Interviewer: The target is an alpha amylase C-terminal domain-containing protein from Salmonella enterica, possibly just one domain of it: SNCIAFSRSGTEENPGCVVVLSNGDDGEKTLLLGDNYANKTWRDFLGNRNEHVVTNDQGEATFFCNAGSVSVWVIEDV

The starting binder is a nanobody, numbered sequentially along its chain: QVQLQESGGGLVQPGGSLRLSCAASGRTPSVYAQGWFRQAPGKGREFVASIRADDGRTDYTDSVKGRFTISRDNAKNTMYLQMNNLKPEDTATYYCARLDFDLDGGGITFKMHWGQGTQVTVSS

Co-folded model of the target and the binder:
Amino acid sequence: SNCIAFSRSGTEENPGCVVVLSNGDDGEKTLLLGDNYANKTWRDFLGNRNEHVVTNDQGEATFFCNAGSVSVWVIEDV
Amino acid sequence: QVQLQESGGGLVQPGGSLRLSCAASGRTPSVYAQGWFRQAPGKGREFVASIRADDGRTDYTDSVKGRFTISRDNAKNTMYLQMNNLKPEDTATYYCARLDFDLDGGGITFKMHWGQGTQVTVSS
């Protein structure tokens, strides 16, 4: 698949996000975001994906997007 | 740079209604999506609602479905959250969020912007 991803660092007042893009098939990317993002629950801000993503103790997780689309993951601490 | 300003918060009795506004100012790149999050005292920031700029598709967290409605007024560059049948559990600071994109240097750049928050208090 043709998929790219990147993250934007945030602050405590302005949390960051993870963006995953695909120009073809369904896509996925594993990102290591670091200790500041360990054990966080992320959801797709756009509602294109319904699952939650949980980063591990090292701030690593796999983020998905639908074919030819984008997902934008933001932290949700519920 | 885009700056977001929330308004419309306040104190309301259970069952009441409020309409939150989020006005965007400054440089106006293309908007991809907008939304609302909330943070109750001692809790993390929780997704409430979002709206896509391209087709107007909305999404809501389960606890607000049927009570809250997100909308946009493109002419005023303003997003709204109509909150009906408010409950004490809706008490929180509400933050607007805006995802912009910009075509710069042959690529796409995404940037998330957040407002400063507006307090909603639903007292029993």

How does it sit on the target?

Designer: The predictions give it no dependable placement. All structures and binding effects here are computed, not measured. Each step makes swaps in the working design, the best binder so far.

Interviewer: The first step is Y32K, A33M and G35A in CDR1, with D59N in CDR2. What is the impact on binding strength?

Designer: Predicted strength decreases. The swaps trade a ring for a positive charge, enlarge two small residues and neutralize an acid. Neither version settles on the target, so contacts can't explain the drop.

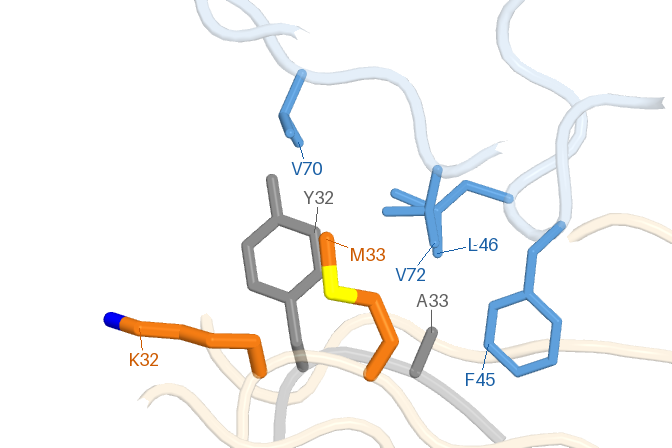
A33M and Y32K near target F45, L46, V70 and V72, with old side chains gray, new ones orange and target residues blue. Only one of the repeated predictions is pictured each time, with dashes for its possible hydrogen bonds; a bond that most other predictions lack is treated as absent in the text.

Interviewer: What do Q34E and G35L, both in CDR1, do to affinity?

Designer: They reduce it in the prediction. One adds negative charge and the other puts bulk where there was no side chain, but the binder's position stays uncertain.

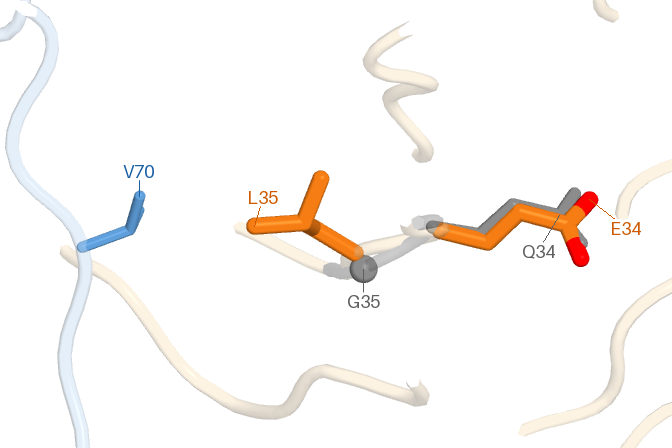
G35L and Q34E near target V70, with the old binder laid onto the new pose.

Interviewer: Does binding get worse or better with A33M in CDR1 and M112R in CDR3?

Designer: Worse, the modelling suggests. Position 33 grows and position 112 turns from greasy to charged. Without a reliable interface, I can't separate their effects.

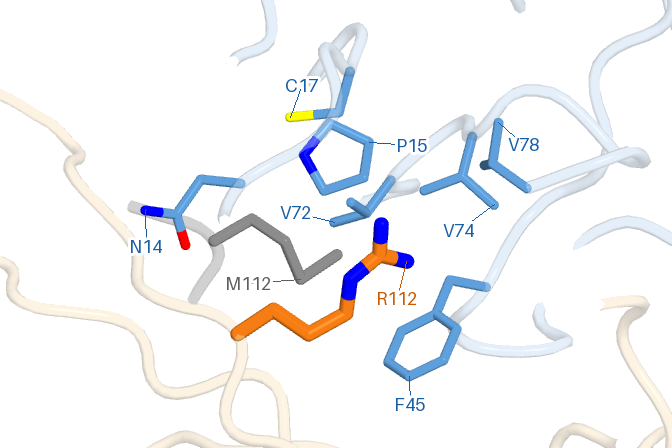
M112R among target residues including C17, F45, V72 and V74.

Interviewer: Do G35V in CDR1 and F110Y in CDR3 make a better binder?

Designer: No, a worse one, as predicted. Valine restricts the backbone more than glycine, and tyrosine adds a hydroxyl to the ring. Neither has a trustworthy contact to interpret.

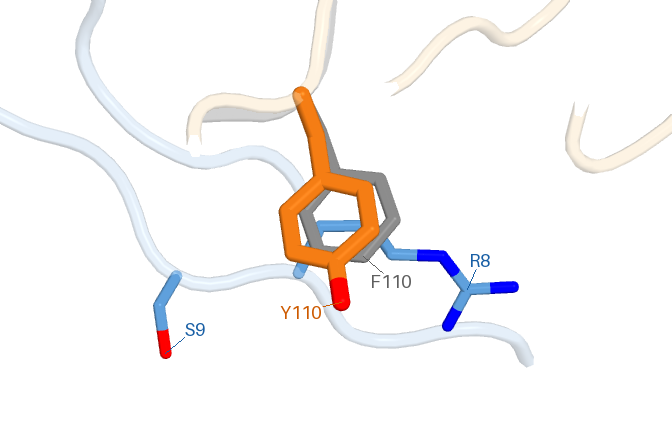
F110Y near target R8 and S9, with the old binder laid onto the new pose.

Interviewer: Are Y32F and A33F in CDR1, S50G in CDR2 and L99I in CDR3 likely to hurt the interaction?

Designer: Yes, they are expected to. They remove two hydroxyls, add a ring and reshape a leucine, yet this greasier binder still finds no definite site.

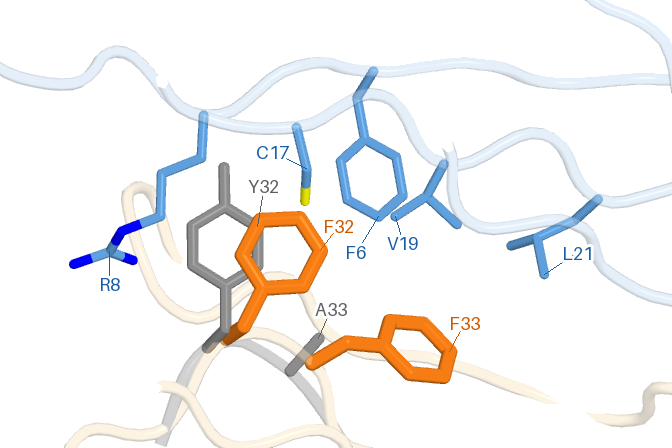
Y32F and A33F near target F6, V19 and L21, with the old binder laid onto the new pose.

Interviewer: What is the impact of S50T in CDR2 with L99E in CDR3?

Designer: Computed binding strength decreases. Threonine only adds a methyl group, whereas glutamate makes a hydrophobic position charged. With the placement unresolved, I can't blame either.

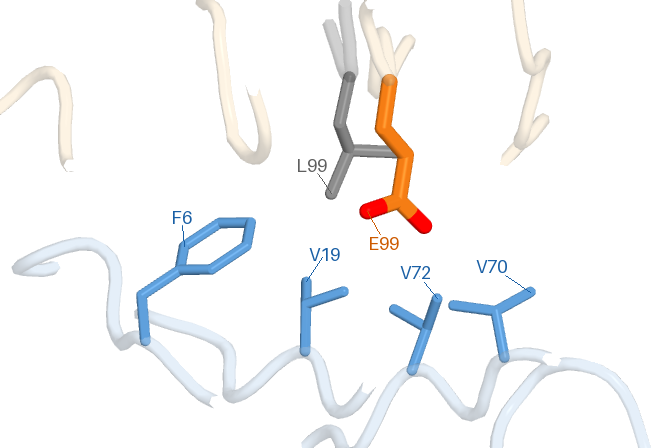
L99E near target F6, V19, V70 and V72, with the old binder laid onto the new pose.

Interviewer: What do Y32L in CDR1, R52V in CDR2, and L99K and F110T in CDR3 do to affinity?

Designer: They lower predicted affinity. Two rings go and a positive charge moves between loops, again with no credible contacts to explain the result. The starting sequence remains the working design.

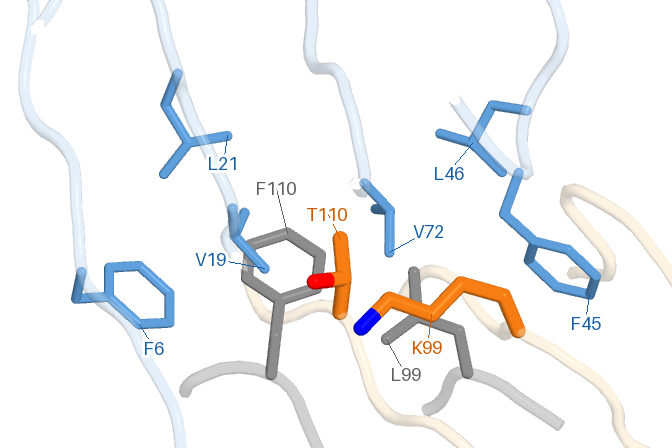
L99K and F110T near target F6, V19, L21, F45, L46 and V72.

Interviewer: Is binding worse or better with D59F in CDR2 and F110W in CDR3?

Designer: Far better in the prediction, and the binder now takes up a defined position. F59 lies against target R43, L46 and G47, while W110 rests on target F6 and V19, both in strands. Large rings can bury nonpolar surface at both spots, which plausibly anchors the binder, though neither swap can take sole credit. Both enter the working design.

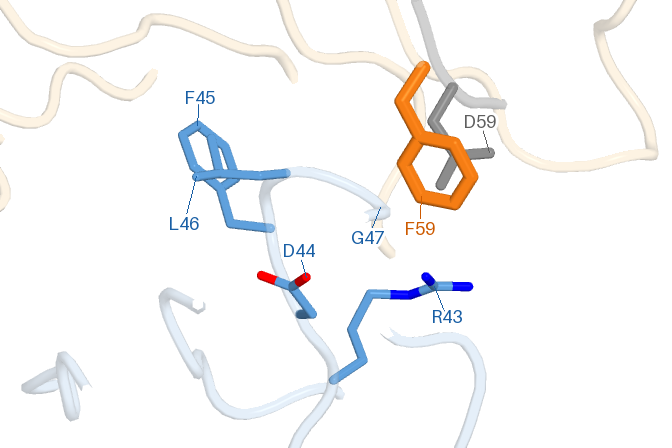
D59F beside target R43, D44, F45, L46 and G47.

Interviewer: Does G35R in CDR1, with R52G and F59E in CDR2 and A97Q in CDR3, make a better binder?

Designer: No, a far worse one by prediction, and the defined placement is lost. Binder G35 only grazed target F45, R52 brushed target L46 and N48, and A97 had no consistent partner. F59 was resting on target R43, L46 and G47. Replacing that ring with an acid may cost packing, and arginine at 35 may crowd the interface, but neither is isolated.

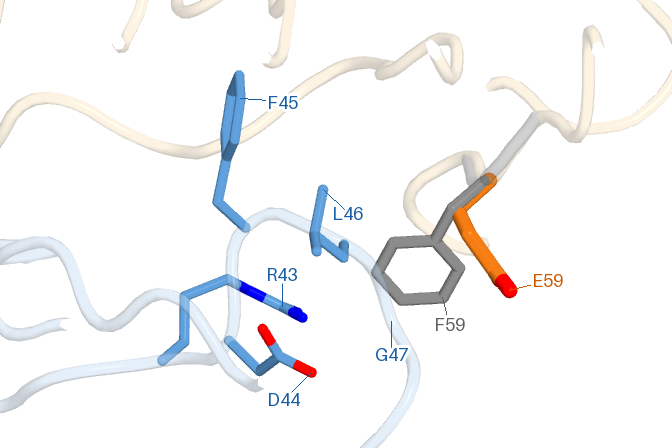
F59E near target R43, L46 and G47, with the variant laid onto the earlier design's pose.

Interviewer: Are Y32G and Q34M in CDR1, F59D in CDR2 and L99V in CDR3 likely to hurt?

Designer: Yes, badly, according to the prediction, which can no longer place the binder. Its Y32 lay against target L46 and V70, Q34 skimmed target F45, and L99 met target V72. Three packing side chains shrink at once, F59 included. An acid at 59 again accompanies an unsettled complex, which is suggestive but not proof. The working design stays.

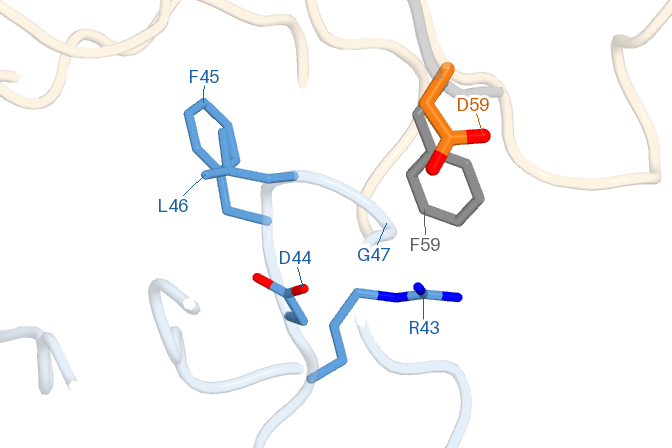
F59D near target R43, L46 and G47, with the variant laid onto the earlier design's pose.

Interviewer: What is the impact of L99Y, F101Y, W110F and M112F, all in CDR3?

Designer: Predicted binding strength increases. Y99 keeps leucine's contact with target V72 and adds target F45. M112 met only F45, whereas F112 also reaches target C17, V72 and V74. Position 110, phenylalanine again, shifts from target F6 and V19 to L21, and 101 has no lasting contact either way.

Fuller coverage of this hydrophobic patch probably outweighs the costs. Binder R45 and F47 lose backbone hydrogen bonds with target D77 and E76, F59 leaves target R43, and binder E46 approaches the like-charged D77. All four swaps are carried forward.

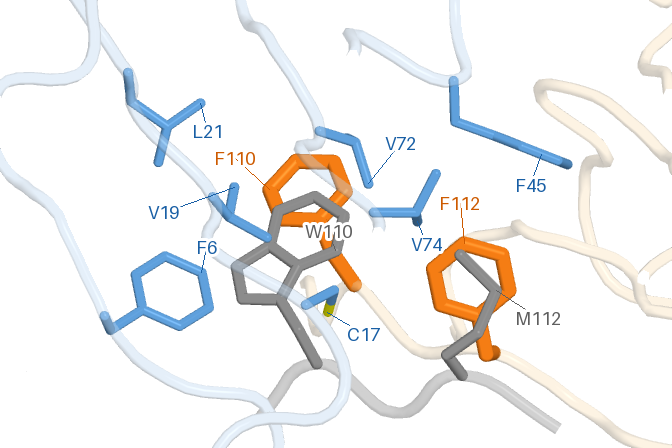
M112F and W110F among target F6, C17, V19, L21, F45, V72 and V74.

Interviewer: What do Y32G in CDR1 and Y99M in CDR3 do to affinity?

Designer: They raise it in the prediction. Y32 leaned on target L46, which G32 hardly reaches, but M99 picks up L46 while keeping target F45 and V72. Flexible methionine may fit that surface better once the neighbouring ring is gone.

Elsewhere, binder R38 gains a salt bridge with target D77, Y101 meets target V70 and I108 meets target L21, although R52 stops packing against L46. Both swaps join the working design. Y32G also appeared in a much poorer variant, so a group's outcome doesn't judge each member.

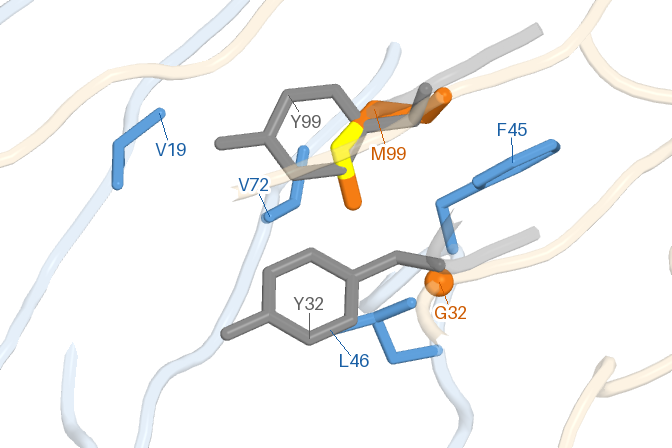
Y99M and Y32G near target V19, F45, L46 and V72.

Interviewer: Does binding get worse or better with A33Y in CDR1 and I108R in CDR3?

Designer: Much worse, by prediction, with no reliable placement left. Binder A33 sat against target F45, and I108 against target L21. Tyrosine may be too large for alanine's space, and arginine brings charge to a greasy contact. Either could be responsible.

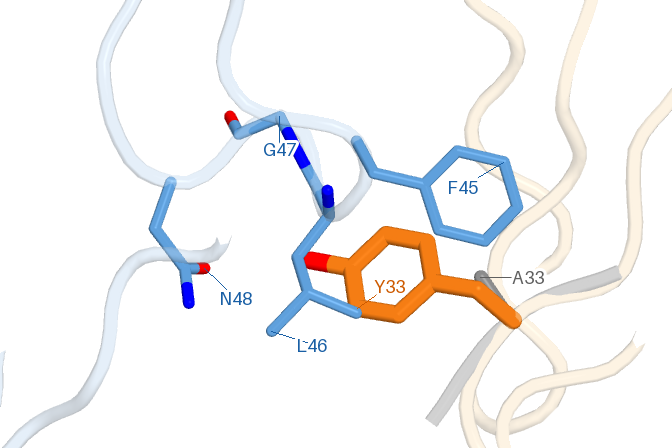
A33Y near target F45, L46, G47 and N48, with the variant laid onto the earlier design's pose.

Interviewer: Do R52Y in CDR2 and Y101F in CDR3 make a better binder?

Designer: No, the prediction is far worse, and the binder's position becomes uncertain. R52 hydrogen-bonded to target N48 and the backbone of target L46, while Y101 rested on target V70. Phenylalanine keeps that ring, but tyrosine can't reproduce arginine's reach and multiple donors, so I suspect R52Y.

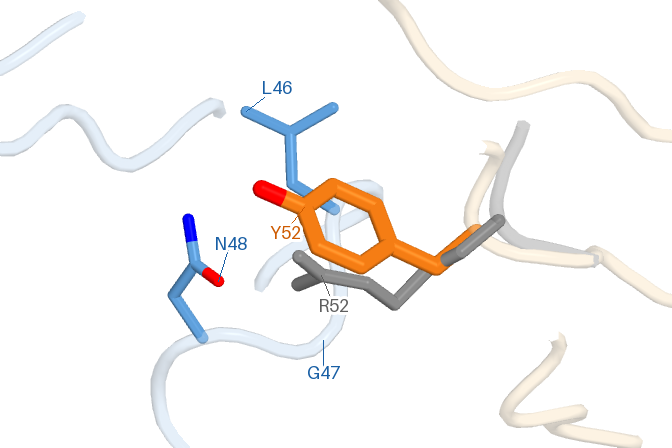
R52Y beside target L46, G47 and N48.

Interviewer: Is F59V in CDR2, together with Y101F in CDR3, likely to hurt the interaction?

Designer: No, predicted binding stays about the same. Position 59 trades target G47 for R43, and F101 keeps target V70 while adding L46. Binder R57 gains a hydrogen bond to the backbone of target G47 and R52 packs against L46 again, but binder T61 loses its hydrogen bond to target E76.

So 59 seems not to require a ring, and Y101F looks tolerable, which strengthens the case against R52Y. The working design is unchanged.

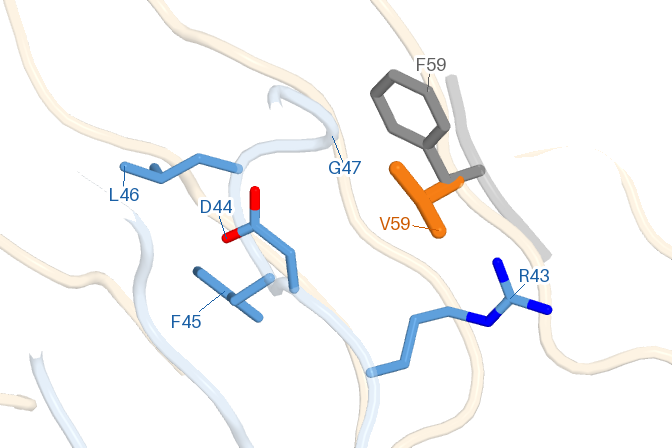
F59V beside target R43, D44, F45, L46 and G47.

Interviewer: What is the impact of F59P in CDR2, with M99D, Y101F and I108L in CDR3?

Designer: Computed binding strength falls sharply. Where F59 rested on target G47, proline only skims target R43, D44, F45 and G47. D99 keeps target F45 but loses L46 and V72. F101 and L108 hold their contacts and add target V19 and F6, respectively. The binder also loses R38's salt bridge and R52's hydrogen bond to the L46 backbone. A charge on the hydrophobic patch is a plausible cause, though proline may contribute.

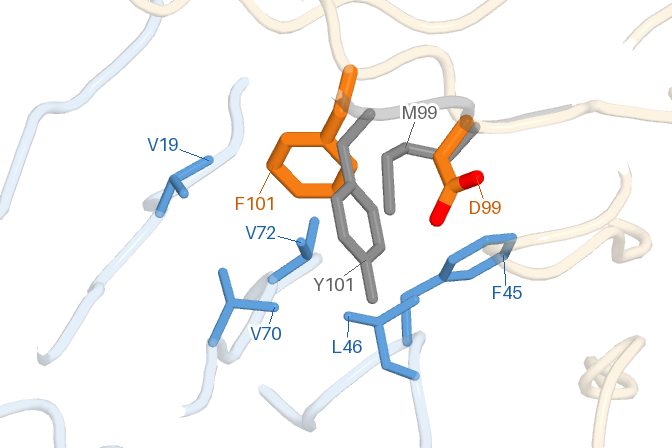
M99D and Y101F near target V19, F45, L46, V70 and V72.

Interviewer: Which design comes out best overall?

Designer: The working design from step twelve, with Y32G, D59F, L99M, F101Y and M112F relative to the start. It is predicted to bind far better than the starting nanobody, through a confidently modelled interface: QVQLQESGGGLVQPGGSLRLSCAASGRTPSVGAQGWFRQAPGKGREFVASIRADDGRTFYTDSVKGRFTISRDNAKNTMYLQMNNLKPEDTATYYCARMDYDLDGGGITFKFHWGQGTQVTVSS

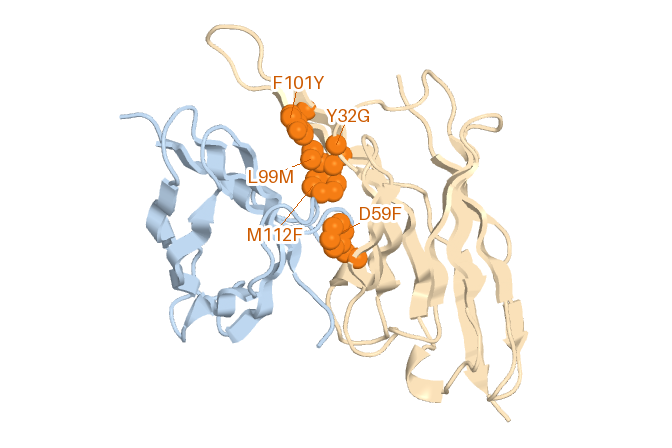
The whole final complex, with the target pale blue, the binder pale orange and side chains that differ from the start as orange spheres.

Interviewer: What does this target want from a binder?

Designer: The predictions favor hydrophobic cover for target F45 and the strands beside it. Binder F112 spans target C17, F45, V72 and V74, and flexible M99 covers F45, L46 and V72. Small A33 and framework F37 and F47 also meet F45. Nonpolar surfaces extend the cover, with Y101 on target V70, I108 on L21, and F110 on F6 and V19 in the final model.

Around that core, they favor phenylalanine or valine at 59 and polar partners for the target's loops. Binder S50 and R52 hydrogen-bond to the target backbone at F45 and L46, and R52 also to target N48. Framework R38 and K43 form salt bridges with target D77, while T61 bonds to target E76.

They disfavor charges at 99, 108 and 112, acids or proline at 59, bulk at 33 or 35, and replacing R52. Those cautions all come from combined swaps, some without a dependable structure, so each remains an inference.